The target was inosine 5'-monophosphate dehydrogenase from the PVC group.

Target sequence: MFVRDILKVKGSKVYSINPDTMLSDVVDRLVSHNCGSLVVRNEAGDMIGIVTERDILKACAAKVGLLHELSTEKYMSTRLVTGLPDETIAVVMGRMTEKRIRHLPIMENGKLAGMVSIGDIVKAQHQQLSVENHYLKNYIQS

Starting minibinder sequence: MPKEDLEELRELAEEADPDDFDRVILRFIKKQQGRFRKAIRGSDDPKERKEFKEEFMEMMAEIAEEFEEEFEEEDENQ

This is the structural model for those sequences.
């Protein structure tokens, strides 16, 4: 099974925001779009980061302020590891585990083609091999 | 945070699929954020507004402490 197979089922839509967006608005968008991540783009349209549900939770744990006072650019992930549509889910899962990441932007021909999460991989494996969610939970927690 | 609210969050998190866990917590945070913003906007007293802000921050810290195991990975992850 390849990453492109996940994108066919999940869809390729990735929502974007600017780096000045406040984390309270990020929460609203993640919930309204029912997604785990948003791409952060500069004025030129370049992908400069991603902000995830986990970034929000980490900001809350740090007790640094109210979410409407905290900007995306200070809490977003900027060390972006990416994947390709023709990679296998096994290779991608190994990379995400090794680098301790939960969301992987998928690039095709220099453009963002979609986003894959650990949860997307679990769902795909469950459909193909009836793999139980214990496998992925144990692998992520290690 | 009121014990009833924390217990509700625990039940929702325990029933969630593993891939939905963070989203369940995020929906709860959104709900509480709305409540506190409404309370702050409805107050003319700066002392009371500060108290509401502090209460919200304490609630966020309680949520983080409750689900600390989900944050064991310390890398700057995407």
């Amino acid at each position: 099974m390849f990453v492109r197979d996940i994108l066919k089922v999940k869809g390729s839509k990735v929502y974007s925001i600017n780096p000045d967006t406040m984390l309270s608005d990020v929460v609203d968008r993640l919930v309204s779009h029912n997604c785990g991540s948003l791409v952060v783009r500069n004025e030129a349209g370049d992908m400069i980061g991603i902000v995830t549900e986990r970034d929000i939770l980490k900001a809350c744990a740090a007790k640094v302020g109210l979410l409407h006072e905290l900007s995306t650019e200070k809490y977003m992930s900027t060390r972006l590891v990416t994947g390709l549509p023709d990679e296998t889910i096994a290779v991608v899962m190994g990379r995400m585990t090794e680098k301790r990441i939960r969301h992987l932007p998928i690039m095709e021909n220099g453009k963002l083609a979609g986003m894959v999460s650990i949860g997307d991989i679990v769902k795909a494996q469950h459909q193909q091999l009836s793999v139980e969610n214990h496998y992925l939970k144990n692998y992520i927690q290690s | 945070m009121p014990k009833e609210d924390l217990e509700e969050l625990r039940e929702l998190a325990e029933e969630a699929d593993p891939d939905d866990f963070d989203r369940v917590i995020l929906r709860f945070i959104k709900k509480q954020q709305g409540r506190f913003r409404k309370a702050i906007r409805g107050s003319d007293d700066p002392k009371e507004r500060k108290e509401f802000k502090e209460e919200f921050m304490e609630m966020m810290a309680e949520i983080a402490e409750e689900f600390e195991e989900e944050f064991e990975e310390e890398d700057e992850n995407q």

All structures and binding effects here were computed, not measured, and would need experiments to confirm them.

The first candidate made three swaps in the binder: Asp45 to Ser, Met60 to Leu and Glu68 to Leu. With these, it was predicted to bind far more tightly than the start, which could not be placed reliably on the target. Leu60, in the binder's third helix, settled against the target's Cys60 and Leu67, while Leu68, in the loop just beyond, lay against the target's Leu57 and Lys58. Ser45, in another loop, found no lasting partner. Covering greasy surface with leucines seemed the likeliest explanation, though no swap was tested alone. All three were kept, and this design became the incumbent.

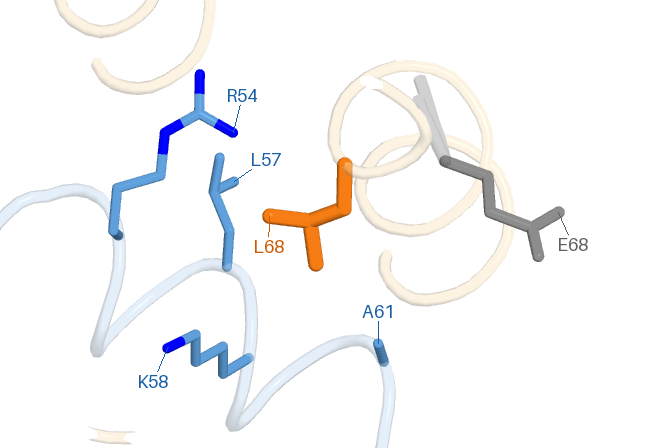
Glu68 to Leu beside the target's Arg54, Leu57, Lys58 and Ala61, with the old side chain in gray, the new one in orange and target residues in blue. Dashes in these pictures mark polar contacts in a single prediction; the discussion ignores those that don't recur across predictions.

Swapping Arg37 to Lys, in the second helix, left predicted binding about level with the incumbent. The arginine had only grazed the target's Ser24, and the lysine made no consistent contact, so little seemed to be at stake here. The binder's Asp19 also lost hydrogen bonds to the target's Ser117 and Gly119, along with a close approach to its like-charged Asp120. The incumbent stayed.

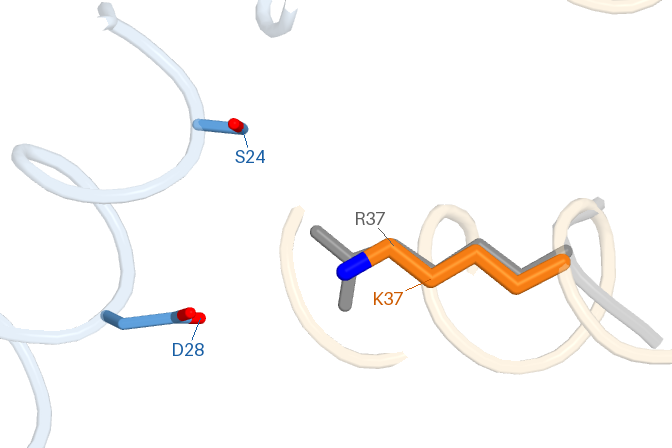
Arg37 to Lys, with the target's Ser24 and Asp28.

Next came Met57 to Asp, Phe67 to Glu and Gln78 to Arg. Against the incumbent, this candidate was computed to be far worse, and it was dropped. In the third helix, Met57 had rested on the target's Lys63, Gly65 and Leu66, and Phe67 had brushed its Arg54. Gln78, at the binder's tip, had reached the target around Val81 and Ile101. After the swaps, no convincing binding arrangement remained. Replacing two hydrophobic side chains with acids, which are costly to pull out of water, may have been responsible.

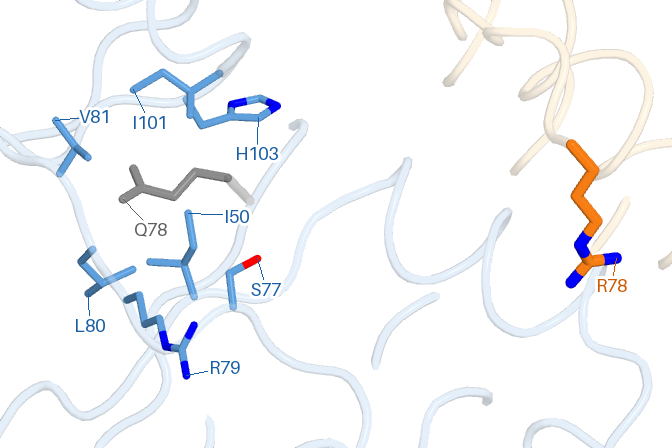
Gln78 to Arg, with the candidate laid onto the earlier design's pose near the target's Ile50, Leu80, Val81, Ile101 and His103.

In silico, Arg23 to Gln was expected to raise affinity. This second-helix arginine had formed a salt bridge with the target's Glu53, leaned on its Asn34 and Cys35, and hydrogen-bonded to the backbone of that Asn34. Glutamine still touched the target's Asn34 but bonded to the backbone at Leu30 and Cys35, and the binder's Leu26 gained contact with that same Leu30. A shorter, neutral amide apparently suited this stretch of backbone well enough to outweigh the lost salt bridge. The binder's Asp19 again shed its contacts, suggesting they were dispensable. Gln23 was carried forward.

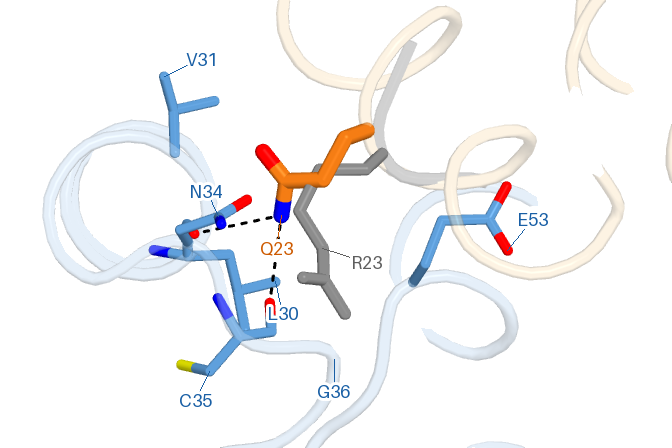
Arg23 to Gln among the target's Leu30, Asn34, Cys35 and Glu53.

Lys30 to Met, Leu60 to Tyr and Leu68 to Glu made what was predicted to be a far poorer binder than the incumbent. It had no dependable placement on the target. Lys30, in the second helix, had lain across the target's Asp28 and Val31, and the two leucines had covered the target around Cys60 and Leu57. Tyrosine may have been too bulky at position 60, and glutamate put a charge back over nonpolar surface, but their effects could not be separated. None of the swaps was kept.

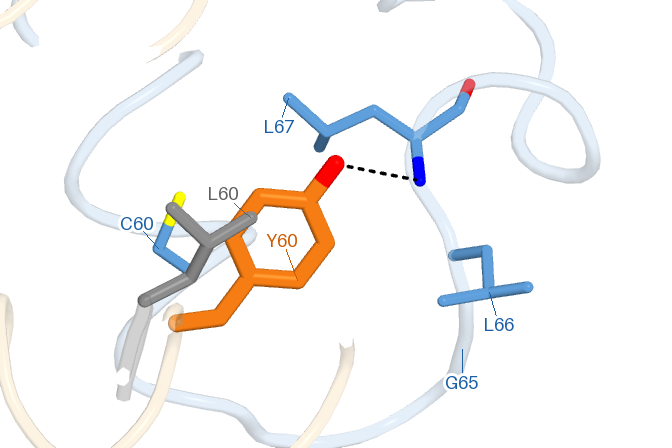
Leu60 to Tyr, with the target's Cys60, Gly65, Leu66 and Leu67.

With Ile25 to Lys, Ala64 to Val and Phe71 to Tyr, the modelled binder held the target far less tightly. Position 25, in the second helix, only skimmed the target's Leu57 with either side chain. Ala64, in the third, had nestled against the target's Leu57, Cys60 and Ala61, and valine lost the last of these. In the loop, Tyr71 kept phenylalanine's contact with the target's Arg54 and added hydrogen bonds to its Glu53 and Arg102. Yet the binder's Lys30, Gln33 and Met57 all lost contacts, perhaps because a branched side chain at position 64 shifted the fit. The incumbent held.

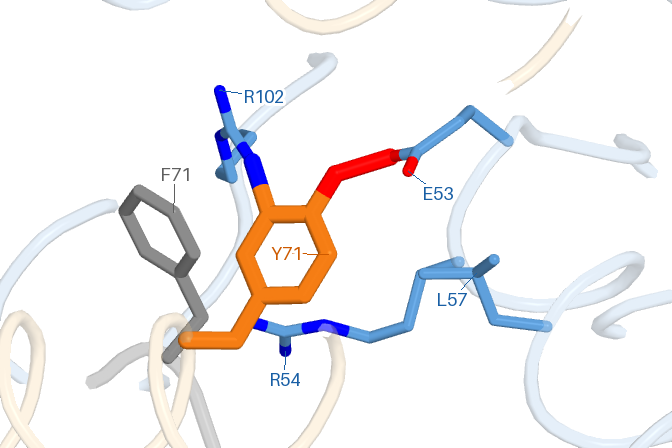
Phe71 to Tyr, with the old binder laid onto the new pose beside the target's Glu53, Arg54, Leu57 and Arg102.

The candidate carrying Leu26 to Met, Lys53 to Arg and Ala61 to His was predicted to bind more tightly than the incumbent. Leu26 had touched the target's Val27, Leu30 and Glu53, whereas the more flexible methionine lay along its Glu53, Ile56 and Leu57. In the third helix, Arg53 stayed against the target's Leu66 and added a salt bridge to its Glu69. His61 kept alanine's contact with the target's Lys63 and also reached the target's Ala61, hydrogen-bonding to its backbone. Elsewhere, the binder's Gln23 gained a hydrogen bond to the target's Glu53. Any of these could have helped, and all three swaps entered the new incumbent.

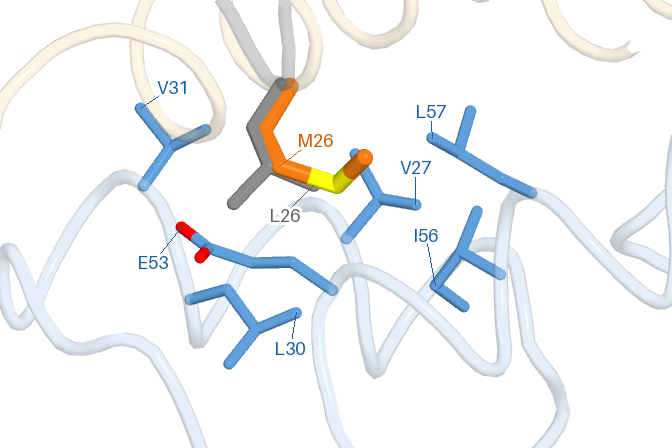
Leu26 to Met among the target's Val27, Leu30, Glu53, Ile56 and Leu57.

Measured against that incumbent by prediction alone, Lys30 to Ala came out about equivalent. The lysine had rested on the target's Val31, while alanine only just reached that residue and the neighbouring Val27 and Asp28. The binder's Gln33 picked up hydrogen bonds to the target's Ser24 and Asp28, which may have offset losses such as the salt bridge from the binder's Asp22 to the target's Arg54. Lysine looked inessential, but it stayed.

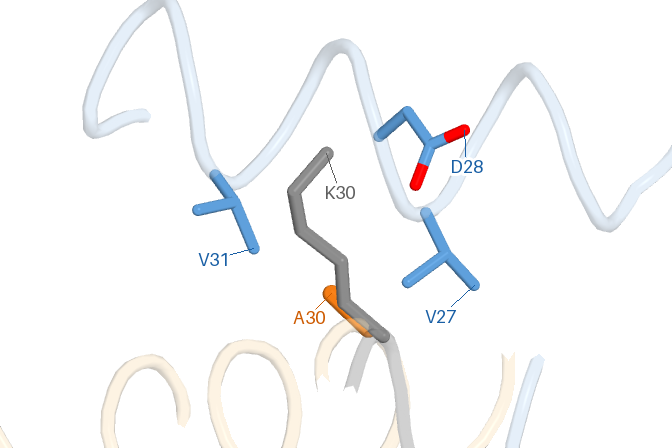
Lys30 to Ala, with the target's Val27, Asp28 and Val31.

In silico, Leu60 to Lys, His61 to Glu and Glu69 to Ser were expected to lower affinity. Lys60 still touched the target's Cys60 and bonded to the backbone of its Gly65, but gave up its Leu67. Glu61 lost histidine's hydrogen bond and merely grazed the target's Lys63. In the binder's loop, Ser69 could not replace glutamate's salt bridge to the target's Arg102, and the binder's Gln23 lost hydrogen bonds too. With losses so widely spread, no one swap could be blamed, and the candidate was set aside.

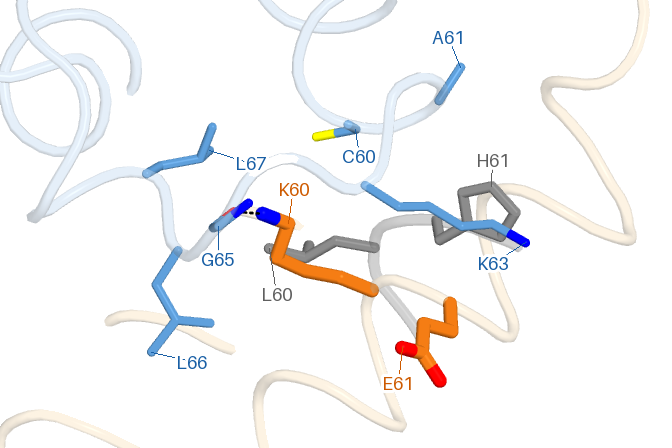
Leu60 to Lys and His61 to Glu, beside the target's Cys60, Ala61, Lys63, Gly65, Leu66 and Leu67.

Gln33 to Leu, in the second helix, gave a predicted poorer binder than the incumbent. Glutamine had sat against the target's Ser24, and leucine extended that contact to its Val27 and Leu67. The contacts did not readily explain the result, although the backbone of the binder's Phe67 lost a hydrogen bond to the target's Arg54. Possibly this spot preferred a polar side chain. Gln33 was retained.

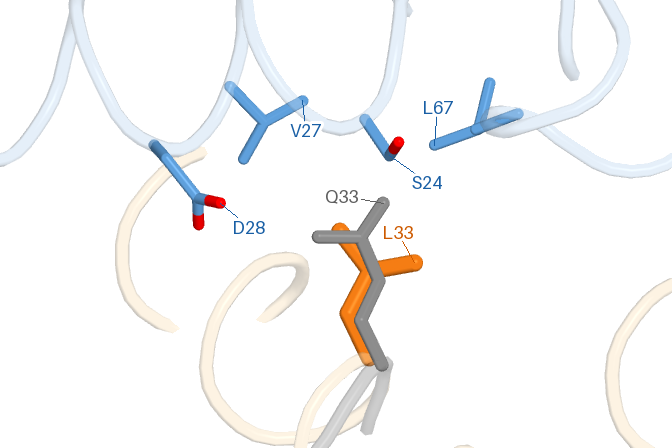
Gln33 to Leu, with the target's Ser24, Val27, Asp28 and Leu67.

With Ile29 to Val, Leu68 to Phe and Glu76 to Phe, the binder was predicted to bind far less tightly. Val29, in the second helix, still met the target's Val27, and Phe68 still met its Leu57 and Lys58. In the binder's tail, Phe76 found a patch around the target's Val81 and Ile101 that glutamate had not engaged. Meanwhile, the binder's Ala64 came off the target's Leu57, and the binder's Asp22 lost its salt bridge to the target's Arg54. The larger ring at 68 or the newly attached tail may have disturbed the helices. The incumbent remained.

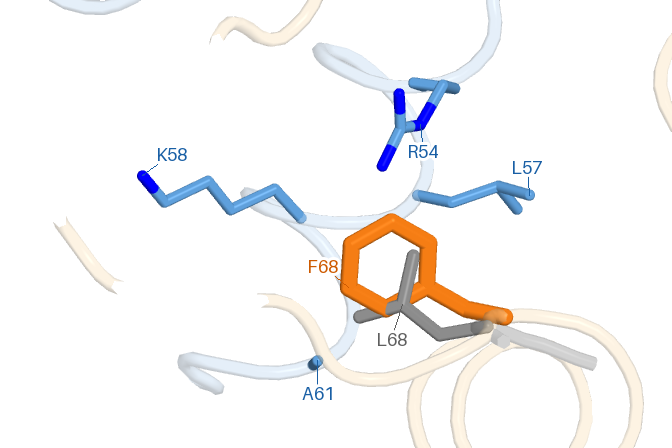
Leu68 to Phe beside the target's Arg54, Leu57, Lys58 and Ala61.

Lys30 to Trp, Phe56 to Trp and Gln78 to Phe left computed binding roughly on par with the incumbent. Trp30 spread beyond the target's Val31 onto its Val27 and Asp28, while Trp56, in the third helix, lay on the target's Leu66 as phenylalanine had. Gln78 had no stable contact in this incumbent, and Phe78 only brushed the target's Arg100. The binder's Gln23 lost its bonds to the target backbone, perhaps cancelling any gain from added bulk. Nothing was carried forward.

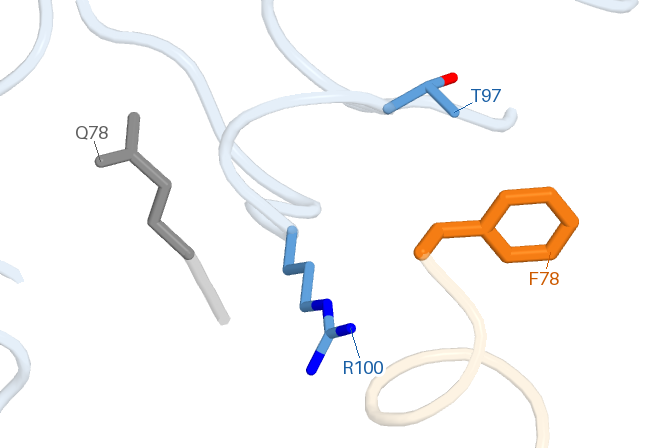
Gln78 to Phe, with the old binder laid onto the new pose near the target's Thr97 and Arg100.

Compared with the incumbent, Glu76 to Tyr was predicted to be about equivalent. Tyrosine settled on the target's Val81, where glutamate had had no regular partner. Pinning down a flexible tail costs freedom of movement, which may have consumed the modest gain. The swap was not kept.

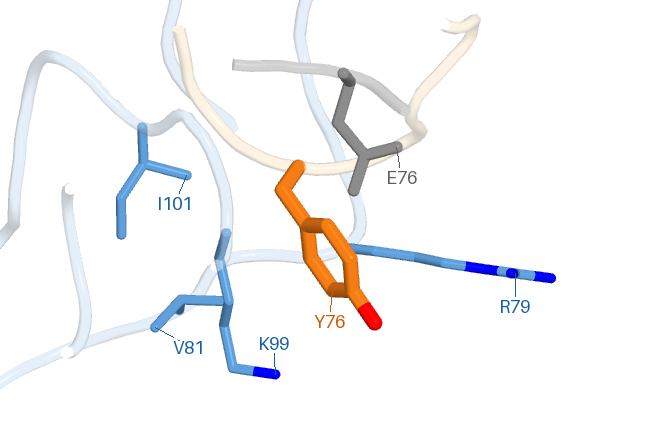
Glu76 to Tyr, with the old binder laid onto the new pose near the target's Arg79, Val81, Lys99 and Ile101.

In silico, Phe36 to Tyr, Arg53 to Lys and Leu68 to Trp were expected to reduce affinity. Each position kept its partners: Tyr36, in the second helix, touched the target's Leu66, Lys53 paired with its Glu69, and Trp68 covered its Leu57 and Lys58. However, the binder's Ala64 lost the target's Leu57, and the binder's Phe67 lost its backbone bond to the target's Arg54. Both losses had also accompanied Phe68, hinting that a ring here propped the helix away from the target. The incumbent was unchanged.

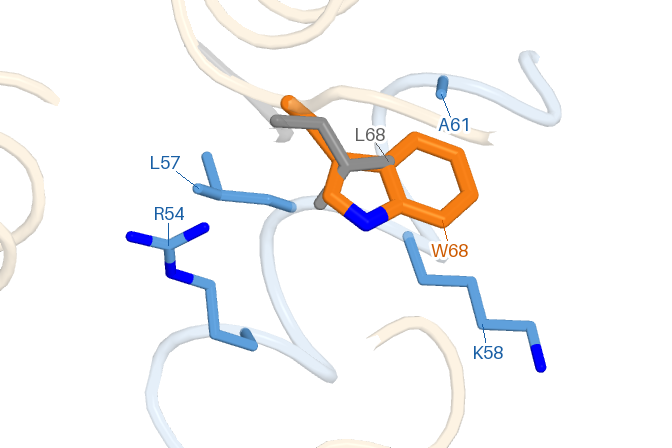
Leu68 to Trp beside the target's Arg54, Leu57, Lys58 and Ala61.

Asp22 to Ser, Met26 to Ile and Glu73 to Met produced a binder predicted to roughly match the incumbent. Asp22, in the second helix, had bridged to the target's Arg54 and Arg102 while sitting close to its like-charged Glu53. Serine traded both attraction and repulsion for a hydrogen bond to that glutamate. Ile26 kept the target's Glu53 and Ile56 but lost its Leu57, which the binder's Ile25 took up. In the tail, Met73 firmed up a faint contact with the target's Arg100. Gains and losses seemed to balance, and the incumbent stayed.

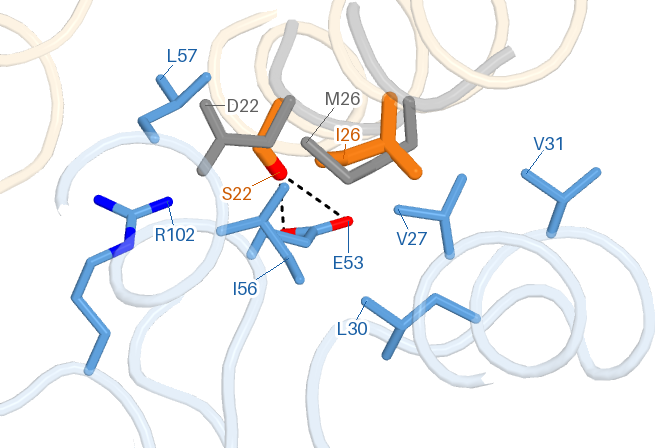
Met26 to Ile and Asp22 to Ser, among the target's Val27, Leu30, Glu53, Ile56, Leu57 and Arg102.

With Phe67 to Glu, Glu73 to Asn and Gln78 to Leu, the binder was predicted to bind less tightly. Glu67 lay against the target's Leu57 but lacked Phe67's backbone bond to the target's Arg54, and neither new tail residue held on to anything. An acid beside a leucine is a plausible mismatch, and both candidates with Glu67 fared worse, though neither isolated it. These swaps were discarded.

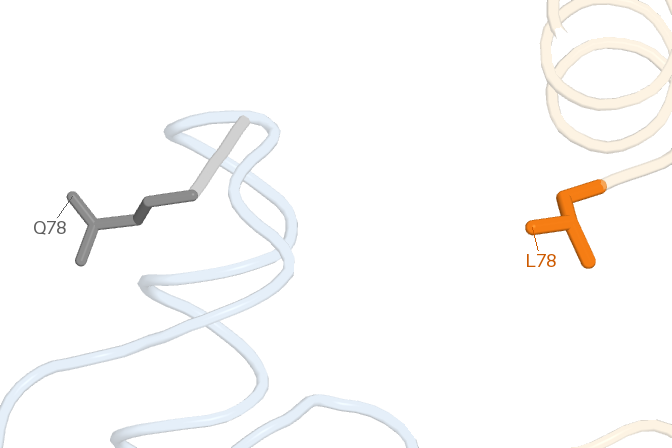
Gln78 to Leu, with the old binder laid onto the new pose and no target residue near enough to draw.

The best design overall carried Arg23 to Gln, Leu26 to Met, Asp45 to Ser, Lys53 to Arg, Met60 to Leu, Ala61 to His and Glu68 to Leu. It had a confidently modelled interface and was predicted to bind far better than the start.

Final sequence: MPKEDLEELRELAEEADPDDFDQVIMRFIKKQQGRFRKAIRGSDSPKERKEFREEFMEMLHEIAEEFLEEFEEEDENQ

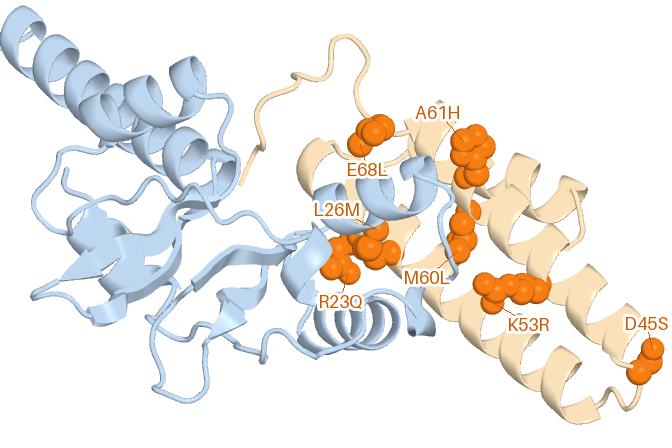
The whole final complex, with the target in pale blue, the binder in pale orange and side chains that differ from the start as orange spheres.

The predictions favored a close-fitting hydrophobic face along the binder's third helix and adjoining loop. Leu60, a small Ala64 and Leu68 covered the target's Leu57, Cys60 and Leu67, while the binder's Phe36, Phe56 and Met57 gathered around the target's Leu66. On the second helix, a neutral Gln23 bonding to the target backbone was the only improvement traced to a single swap. A flexible Met26, a positive Arg53 and a hydrogen-bonding His61 were favored as a group, and the binder's acidic Asp22 and Glu69 paired with target arginines.

The predictions disfavored leucine at binder position 33. They also went against candidates with charges at 57, 60, 67 or 68, rings at 60 or 68, or valine at 64, although those swaps always had company. Position 30 tolerated both small and large side chains, and extra contacts from the tail brought no evident benefit. This target appeared to reward a snug fit of the two helices more than added bulk or reach.